A tyrosine on a helix of the target, a bacterial lysozyme, offered the binder both an aromatic ring to pack against and a hydroxyl for hydrogen bonding. The starting design was a 63-residue minibinder that met this site with its strands and loops. All structures and effects on binding were computed predictions, not measurements.

Target sequence: MDFSAKGQDLLKQIESLRLKPYNDQTGQDISSWVRGATIGYGHLILQNEWDVYKNGITKAQAEQLFADDSVPYVNGVNGGLKVEVQQHQFDAMVILTYNIGVPNFLSSSALKLINDPNAQTNYSSLESAWKAWNRSQGRVTQGLINRRNAEWKIYSQGIYETW

Starting binder: MYILELYDQEERRWKEVSLDELYSIGESGQYQPEVYLDSDGNIIGAEFYYRASDDPFYRLRRV

In silico complex, binder last:
Amino acid sequence: MDFSAKGQDLLKQIESLRLKPYNDQTGQDISSWVRGATIGYGHLILQNEWDVYKNGITKAQAEQLFADDSVPYVNGVNGGLKVEVQQHQFDAMVILTYNIGVPNFLSSSALKLINDPNAQTNYSSLESAWKAWNRSQGRVTQGLINRRNAEWKIYSQGIYETW
Amino acid sequence: MYILELYDQEERRWKEVSLDELYSIGESGQYQPEVYLDSDGNIIGAEFYYRASDDPFYRLRRV
């Protein structure tokens, strides 16, 4: 399945466009590479890529980076699914995977329950397995709670709302 | 001899995964590596950070 335009538009609204390199932890523009250097719609700048991005990018370049960066997440979700799903369910899984990463998605109790509703997991429901992905730096954060709730509305109801 | 481990956030522990995932880590372009060398320049370990995360998602260690 492909990531829908509706899902892409929602994810781009949330990831916030930046045309100049910035420090993801401080939100401030940077003039030299630091760990966590970021550009576009949340694209990580590796240290060896700094010369490519140091002077910024255009919106068209940011759109292409987003499209290219989405491919591994779309491929990851397709590769992990063993059942047919609706488009809004697929989009929710891609949005989740964009945040938690492909390896976490592929090993998740959420994917196990999507593929087999009778799977034995530590969670009583798919909703609880999905919403358990709410920690950053070892702590539950309101931002991740809000994101999981919005993703769950997409998955369960087909409602695409910002968070 | 090296083993690659993924931090399982649901079980809150490191789990061994296939070394083939090193290829996927590199191809994604979204992991920042931190490599550890001995005095002779040989790799003794590495950590891989997803995007701007503060904690590594993967670690490589020599056994």

Each candidate was made by mutating the baseline, the best binder up to that point.

## Candidate 1: Y31L and Y58V

Binder Tyr31 grazed target Leu44, Leu46 and Pro103, and binder Tyr58 rested on the same proline. Together, Y31L and Y58V probably impaired binding severely. No reliable pose emerged. The smaller side chains may have covered Pro103 poorly, but their effects were not separated.

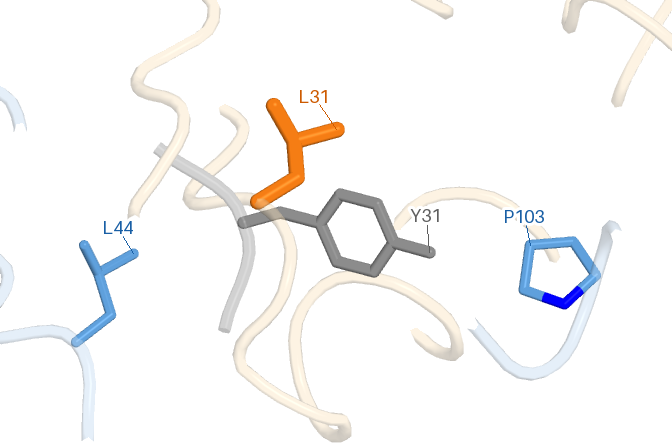
Y31L overlaid on the earlier pose near target Leu44 and Pro103, with the old side chain gray, the new one orange and target residues blue. Dashes in these pictures mark polar contacts in a single prediction; some don't hold up in repeat predictions, and the text doesn't count them.

## Candidate 2: E10S

Binder Glu10, in a loop, lay against target Ser108 and Trp133 and hydrogen-bonded to Ser109 and Trp133. With E10S in place, the target was predicted to be engaged less well than by the baseline. The pose was uncertain, but serine was plausibly too short to reach these partners.

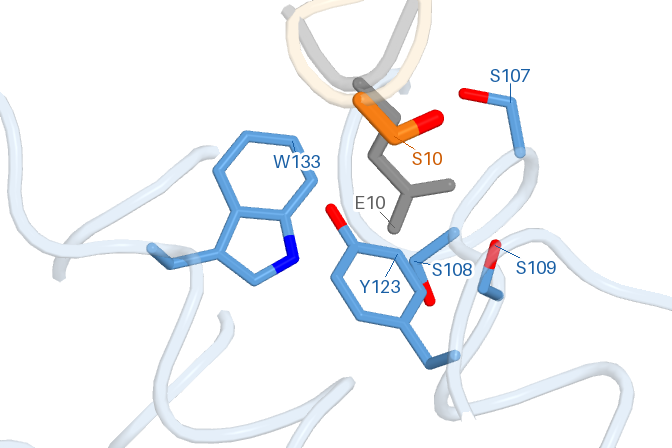
E10S beside target Ser108, Ser109 and Trp133.

## Candidate 3: G29V and Q30W

Binder Gly29 brushed target Leu44 and Leu46, while its loop neighbour Gln30 packed against Leu44 and hydrogen-bonded to its backbone. After G29V and Q30W, the binder was expected to bind more loosely. It could not be placed reliably; the added bulk may have crowded or strained the loop.

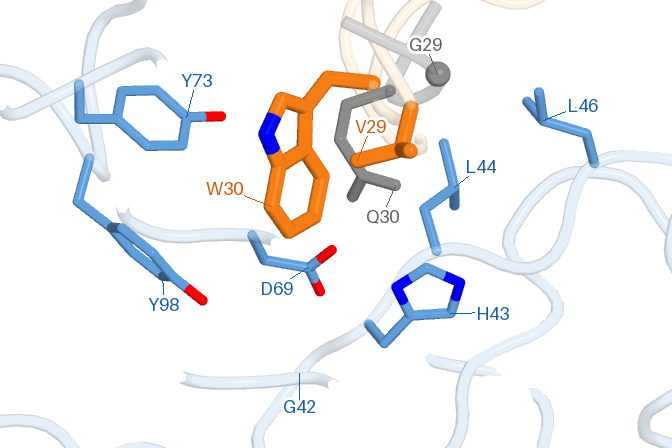
G29V and Q30W near target Leu44, Leu46 and Tyr73.

## Candidate 4: Q9T

Binder loop residue Gln9 leaned on target Trp133. In the modelled complex, the Q9T variant bound far less favorably than the baseline. Its contacts were unresolved, though a short, branched threonine might not lie along the indole ring as glutamine did.

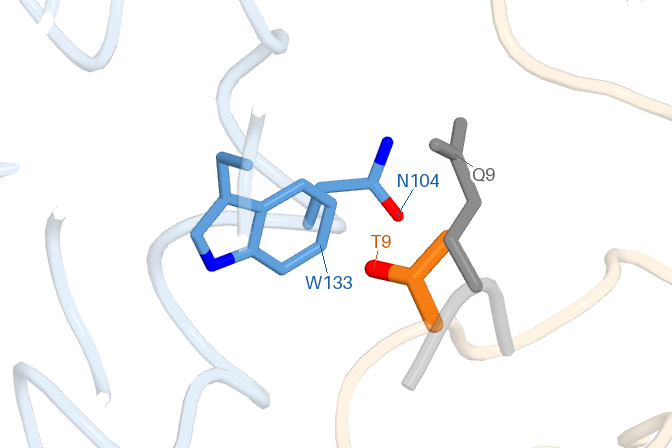
Q9T overlaid on the earlier pose, with target Asn104 and Trp133.

## Candidate 5: Y50F

Tyr50, on the binder's fourth strand, packed against target Tyr73 and Gly101 and hydrogen-bonded to Tyr73 and the Tyr98 backbone. Computationally, the binder carrying Y50F bound more favorably, and it became the baseline. Phe50 kept the packing without those bonds, and binder Arg51 lost its bond to the target Gly42 backbone. Burying the hydroxyl may have cost more than its hydrogen bonds repaid.

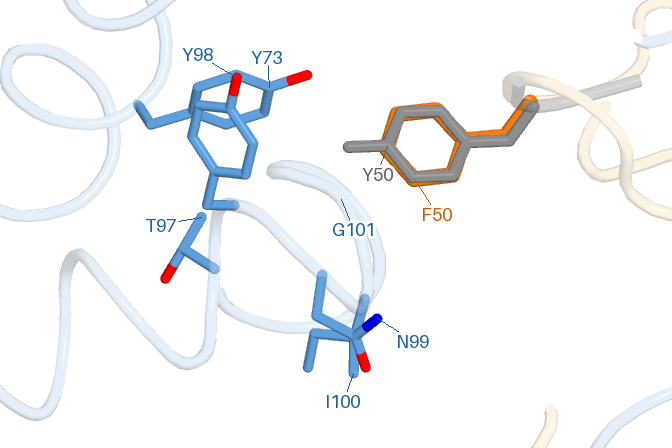
Y50F among target Tyr73, Tyr98 and Gly101.

## Candidate 6: Q9A, E10S, K15R and Q32I

Binder Gln9 and Glu10 met target Trp133, with Glu10 also holding target Ser108 and Ser109. Binder Gln32 touched target Trp33, and binder Lys15 had no steady partner. Following Q9A, E10S, K15R and Q32I, the complex showed greatly impaired predicted binding. No dependable pose was found. E10S, already unfavorable alone, likely contributed.

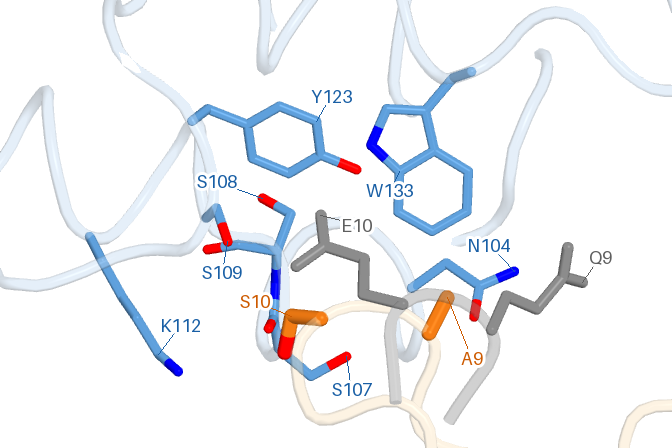
Q9A and E10S overlaid on the earlier pose, near target Ser109 and Trp133.

## Candidate 7: F57Q

Phe57, on the binder's fifth strand, skimmed target Ile100, Pro103 and Asn104. F57Q probably made little difference to predicted binding and was not kept. Gln57 hydrogen-bonded to the Ile100 backbone, but binder Arg51 and Asp54 lost bonds to target Tyr73 and Gln137, respectively, perhaps cancelling the benefit.

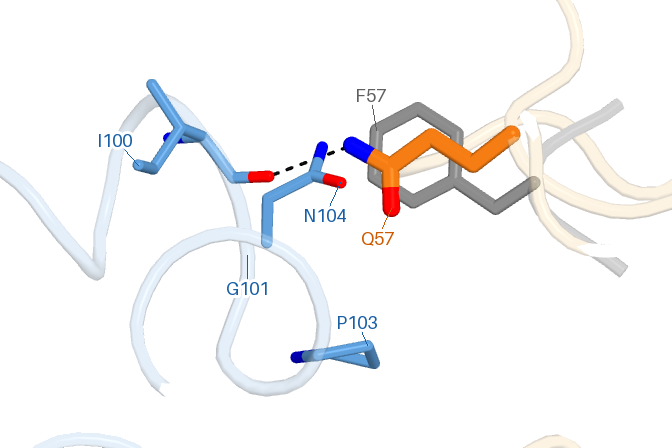
F57Q beside target Ile100, Pro103 and Asn104.

## Candidate 8: Y31R, E34D, F50H and R51K

Binder Tyr31 and Glu34 touched the target only lightly. Binder Phe50 sat against target Tyr73 and Gly101, and binder Arg51 hydrogen-bonded to target Tyr73 and the Tyr98 backbone. With Y31R, E34D, F50H and R51K in place, modelled engagement was far poorer than the baseline's. The pose was unresolved; a polar histidine replacing Phe50 was one possible cause.

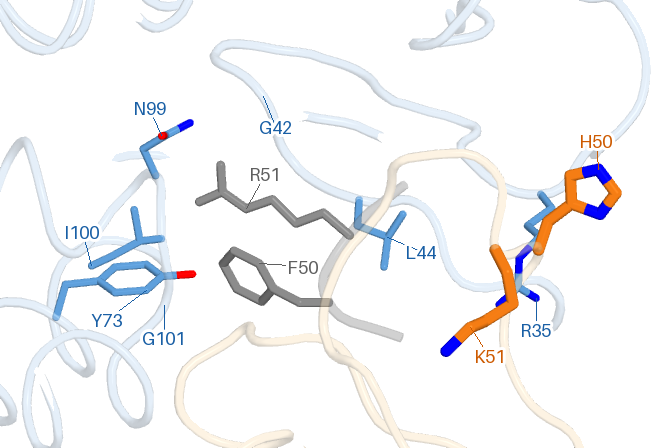
F50H and R51K overlaid on the earlier pose, near target Gly42, Tyr73 and Gly101.

## Candidate 9: L6F and I44V

Leu6, on the binder's first strand, contacted target Pro103, while binder Ile44 had no lasting target contact. After L6F and I44V, the binder was predicted to bind tighter and became the baseline. Phe6 spanned target Pro103 and Asn104, and Val44 stayed off the interface. Among other shifts, binder Asp55 gained a bond to the target Gln137 backbone. The broader ring was a plausible cause, although L6F was not tested alone.

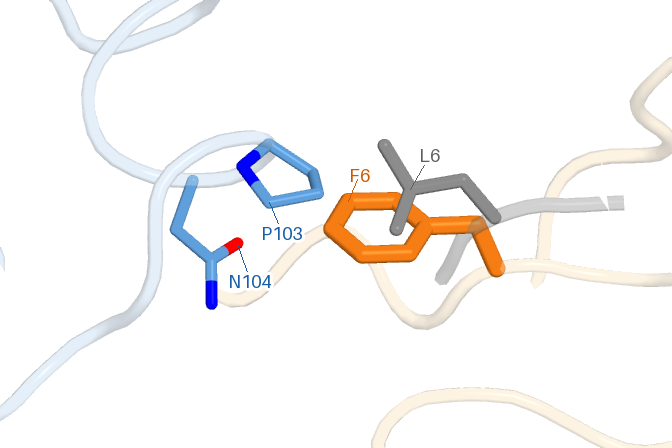
L6F with target Pro103 and Asn104.

## Candidate 10: Q32H, R51G, F57D and Y58R

Binder Gln32 lay against target Arg35 and Leu44, and binder Arg51 against target Tyr98; binder Phe57 and Tyr58 made only glancing contacts. In the computed complex, the variant with Q32H, R51G, F57D and Y58R bound much less favorably. His32 retained only Leu44, Gly51 lost Tyr98, and binder Phe6 left target Pro103 and Asn104, suggesting a broad loss of packing.

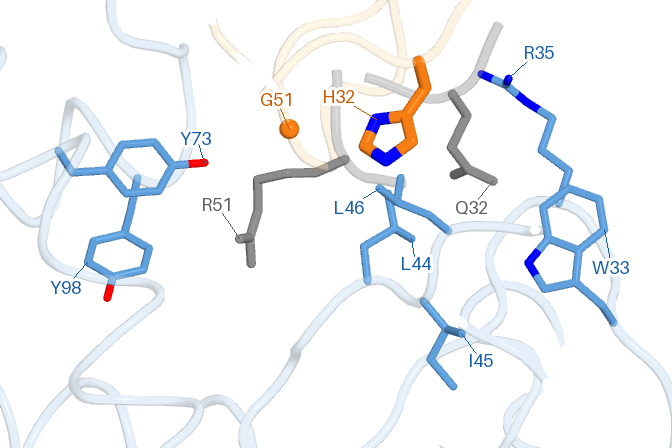
Q32H and R51G near target Arg35, Leu44 and Tyr98.

## Candidate 11: F57Q

In this baseline, binder Phe57 only brushed target Ile100 and Asn104. Computationally, the binder carrying F57Q bound unfavorably compared with the baseline. Gln57 again bonded to the Ile100 backbone, but other contacts rearranged, with binder Gln30 trading its bond to target Tyr73 for one to target His43. The mutation's effect apparently depended on its surroundings.

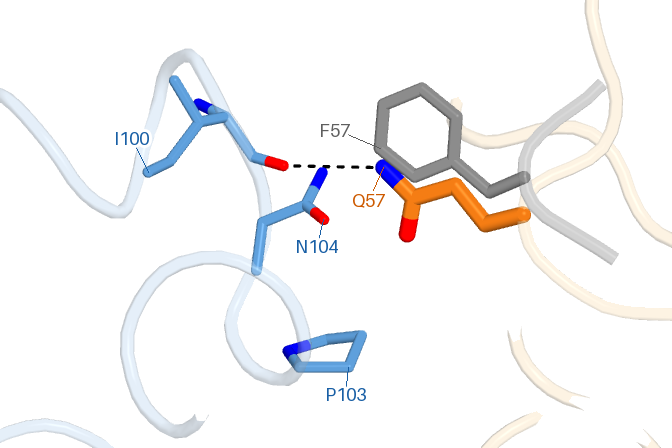
F57Q with target Ile100, Pro103 and Asn104.

## Candidate 12: E10Q and Q32N

Binder Glu10 engaged target Ser108, Ser109 and Trp133, and binder Gln32 met target Arg35 and Leu44. Following E10Q and Q32N, predicted binding fell sharply. Asn32 kept its partners and added target Trp33, whereas Gln10 kept only Trp133. The hydrogen bonds to Ser109 may have required a carboxylate.

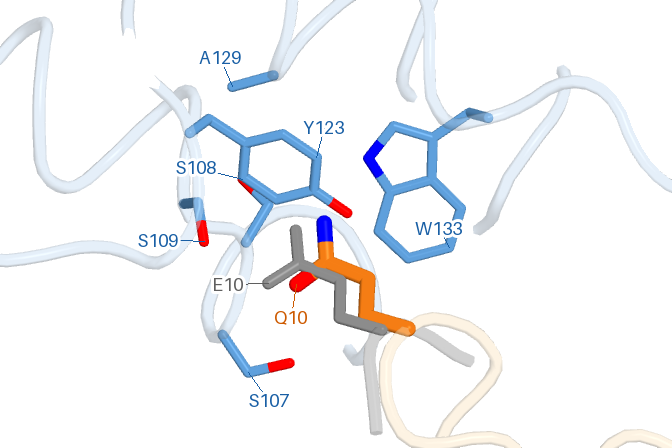
E10Q near target Ser108, Ser109 and Trp133.

## Candidate 13: Q32Y and D55N

Binder Gln32 rested on target Arg35 and Leu44, while binder Asp55 bonded to the target Gln137 backbone. Q32Y with D55N probably impaired binding in the model. Tyr32 exchanged Leu44 for target Trp33, and Asn55 lost steady contact. These losses seemingly outweighed new hydrogen bonds elsewhere.

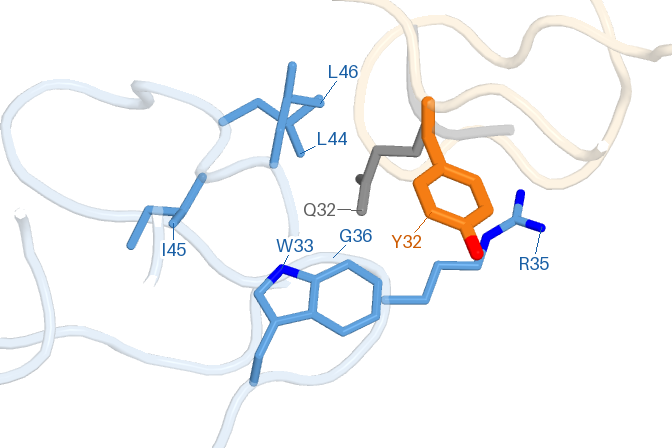
Q32Y beside target Trp33, Arg35 and Leu44.

## Candidate 14: Q32A, N42D, D54L and F57Q

Binder Gln32 contacted target Arg35 and Leu44, and binder loop residue Asp54 touched target Gln137. Binder Phe57 grazed the target, and binder Asn42 had no steady partner. With Q32A, N42D, D54L and F57Q in place, the target was predicted to be engaged better, and this became the baseline.

Ala32 preserved its contacts, Leu54 packed against target Gln25 and Gln137, Gln57 bonded to the target Ile100 backbone, and Asp42 remained unengaged. Leucine's nonpolar packing may have helped, but this comparison could not apportion credit.

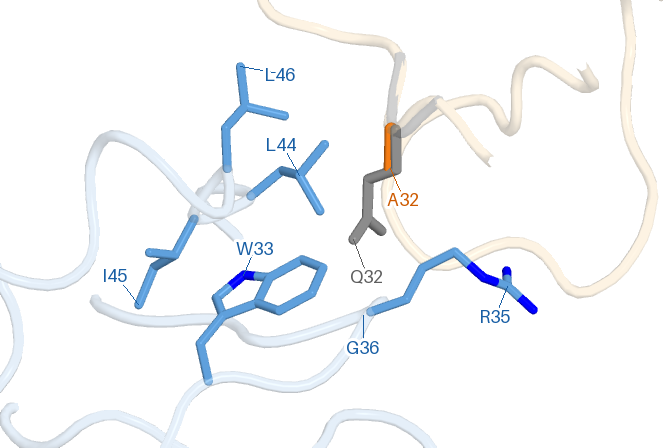
Q32A near target Trp33, Arg35 and Leu44.

## Candidate 15: L54D

Binder Leu54 lay against target Gln25 and Gln137. After L54D, the binder was expected to bind far more loosely. Asp54 hydrogen-bonded to both glutamines but no longer packed against Gln25, and binder Phe50 lost target Tyr98. This single reversal supported leucine's role in the preceding gain, perhaps because removing water from a carboxylate was costly here.

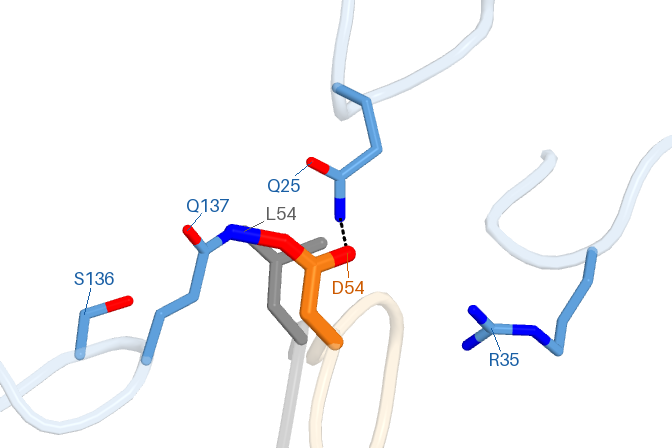
L54D with target Gln25 and Gln137.

## Candidate 16: Q9A, F50Y, L54D and Q57F

Binder Gln9 touched target Trp133, and binder Phe50 met target Tyr73 and Tyr98 through Gly101. Binder Leu54 and Gln57 held the two target glutamines and the Ile100 backbone, respectively. When modelled with the target, the variant with Q9A, F50Y, L54D and Q57F bound far less favorably. Ala9 still touched Trp133, Phe57 lost the backbone bond, and Tyr50 and Asp54 formed hydrogen bonds. Earlier single mutations implicated these two polar groups.

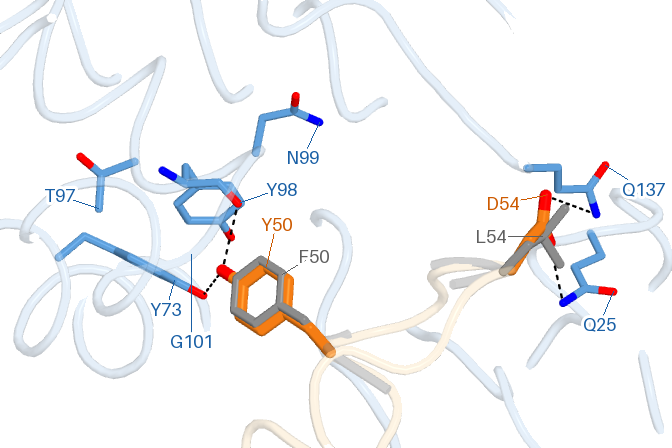
F50Y and L54D near target Gln25, Tyr73, Tyr98 and Gln137.

## Candidate 17: R12N, Y31W, A52L and Y58L

Binder Ala52 nestled against target Asp24 and Gly36, its backbone bonded to target Gln25. Binder Arg12 and Tyr58 met target Arg135 and Pro103, respectively, while binder Tyr31 made faint contacts. Computationally, the binder carrying R12N, Y31W, A52L and Y58L bound much less favorably. The pose shifted: Leu52 moved to target Gly42, Asn12 bonded to Arg135, Trp31 remained marginal and Leu58 lost contact. Leucine may have been too large for alanine's niche.

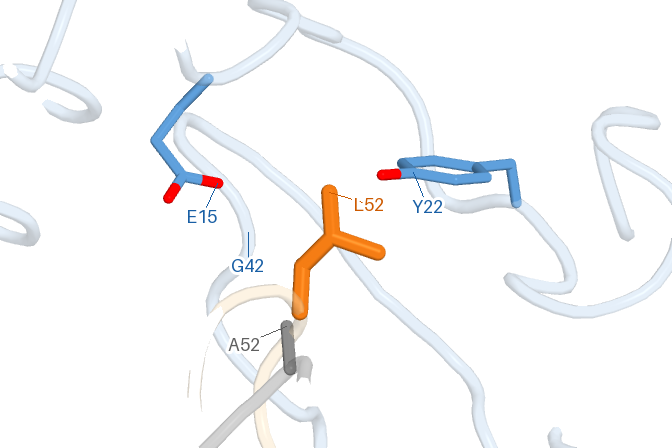
A52L with the old binder overlaid on the new pose, near target Glu15, Tyr22 and Gly42.

## Candidate 18: Q9Y, E34Q, F50W and R51D

Binder Glu34 and Arg51 formed salt bridges with target Arg35 and Glu15, respectively. Binder Gln9 met target Trp133, and binder Phe50 lay against target Tyr73 and Tyr98 through Gly101. Following Q9Y, E34Q, F50W and R51D, computed binding was severely impaired. No trustworthy pose resulted; lost charge pairing and oversized rings were both possible causes.

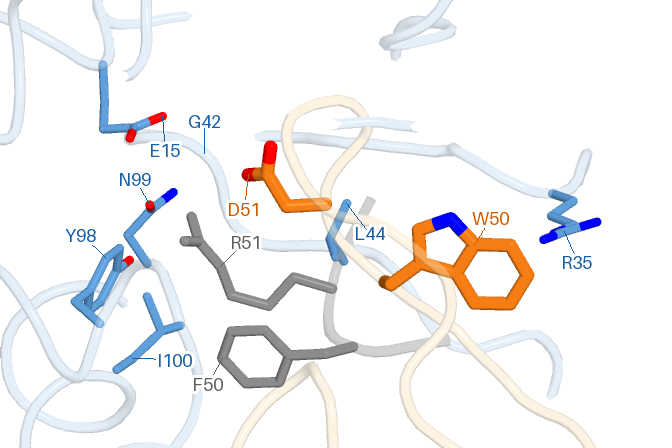
F50W and R51D near target Glu15, Tyr98 and Ile100.

## What the predictions favored

Candidate 14 was the best design overall, with a confidently modelled interface and far better predicted binding than the start. It carried L6F, Q32A, N42D, I44V, Y50F, D54L and F57Q.

Final binder: MYILEFYDQEERRWKEVSLDELYSIGESGQYAPEVYLDSDGDIVGAEFYFRASLDPQYRLRRV

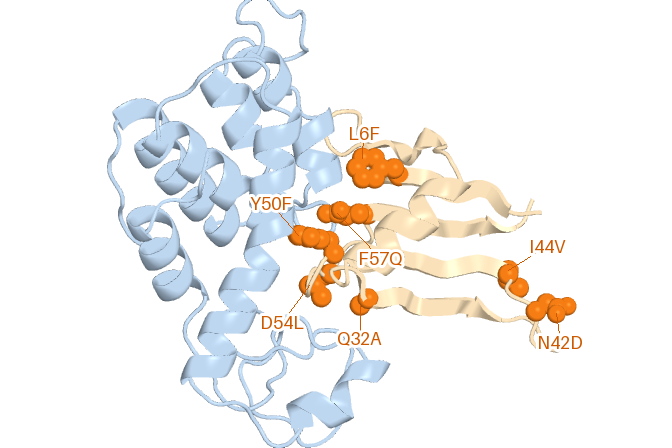
The final complex, with the target pale blue, the binder pale orange and side chains that differ from the start as orange spheres.

The predictions most clearly favored nonpolar side chains at two binder positions: Phe50 against target Tyr73 and Tyr98 through Gly101, and Leu54 against target Gln25 and Gln137. Both outperformed polar alternatives that made hydrogen bonds. Binder Phe6 over target Pro103 and Asn104 also appeared useful, though it was never isolated.

Near target Ser109 and Trp133, the predictions favored the binder's long, polar Gln9 and Glu10. Evidence from combined mutations suggested keeping a positive Arg51, a small Ala52, an aromatic Tyr58 and acidic Glu34 and Asp55 in the binder, while alanine sufficed at position 32. The changes to avoid, by these predictions, were shortening binder residues 9 or 10, adding polarity at 50 or 54 and, less certainly, adding bulk at 29, 30 or 52.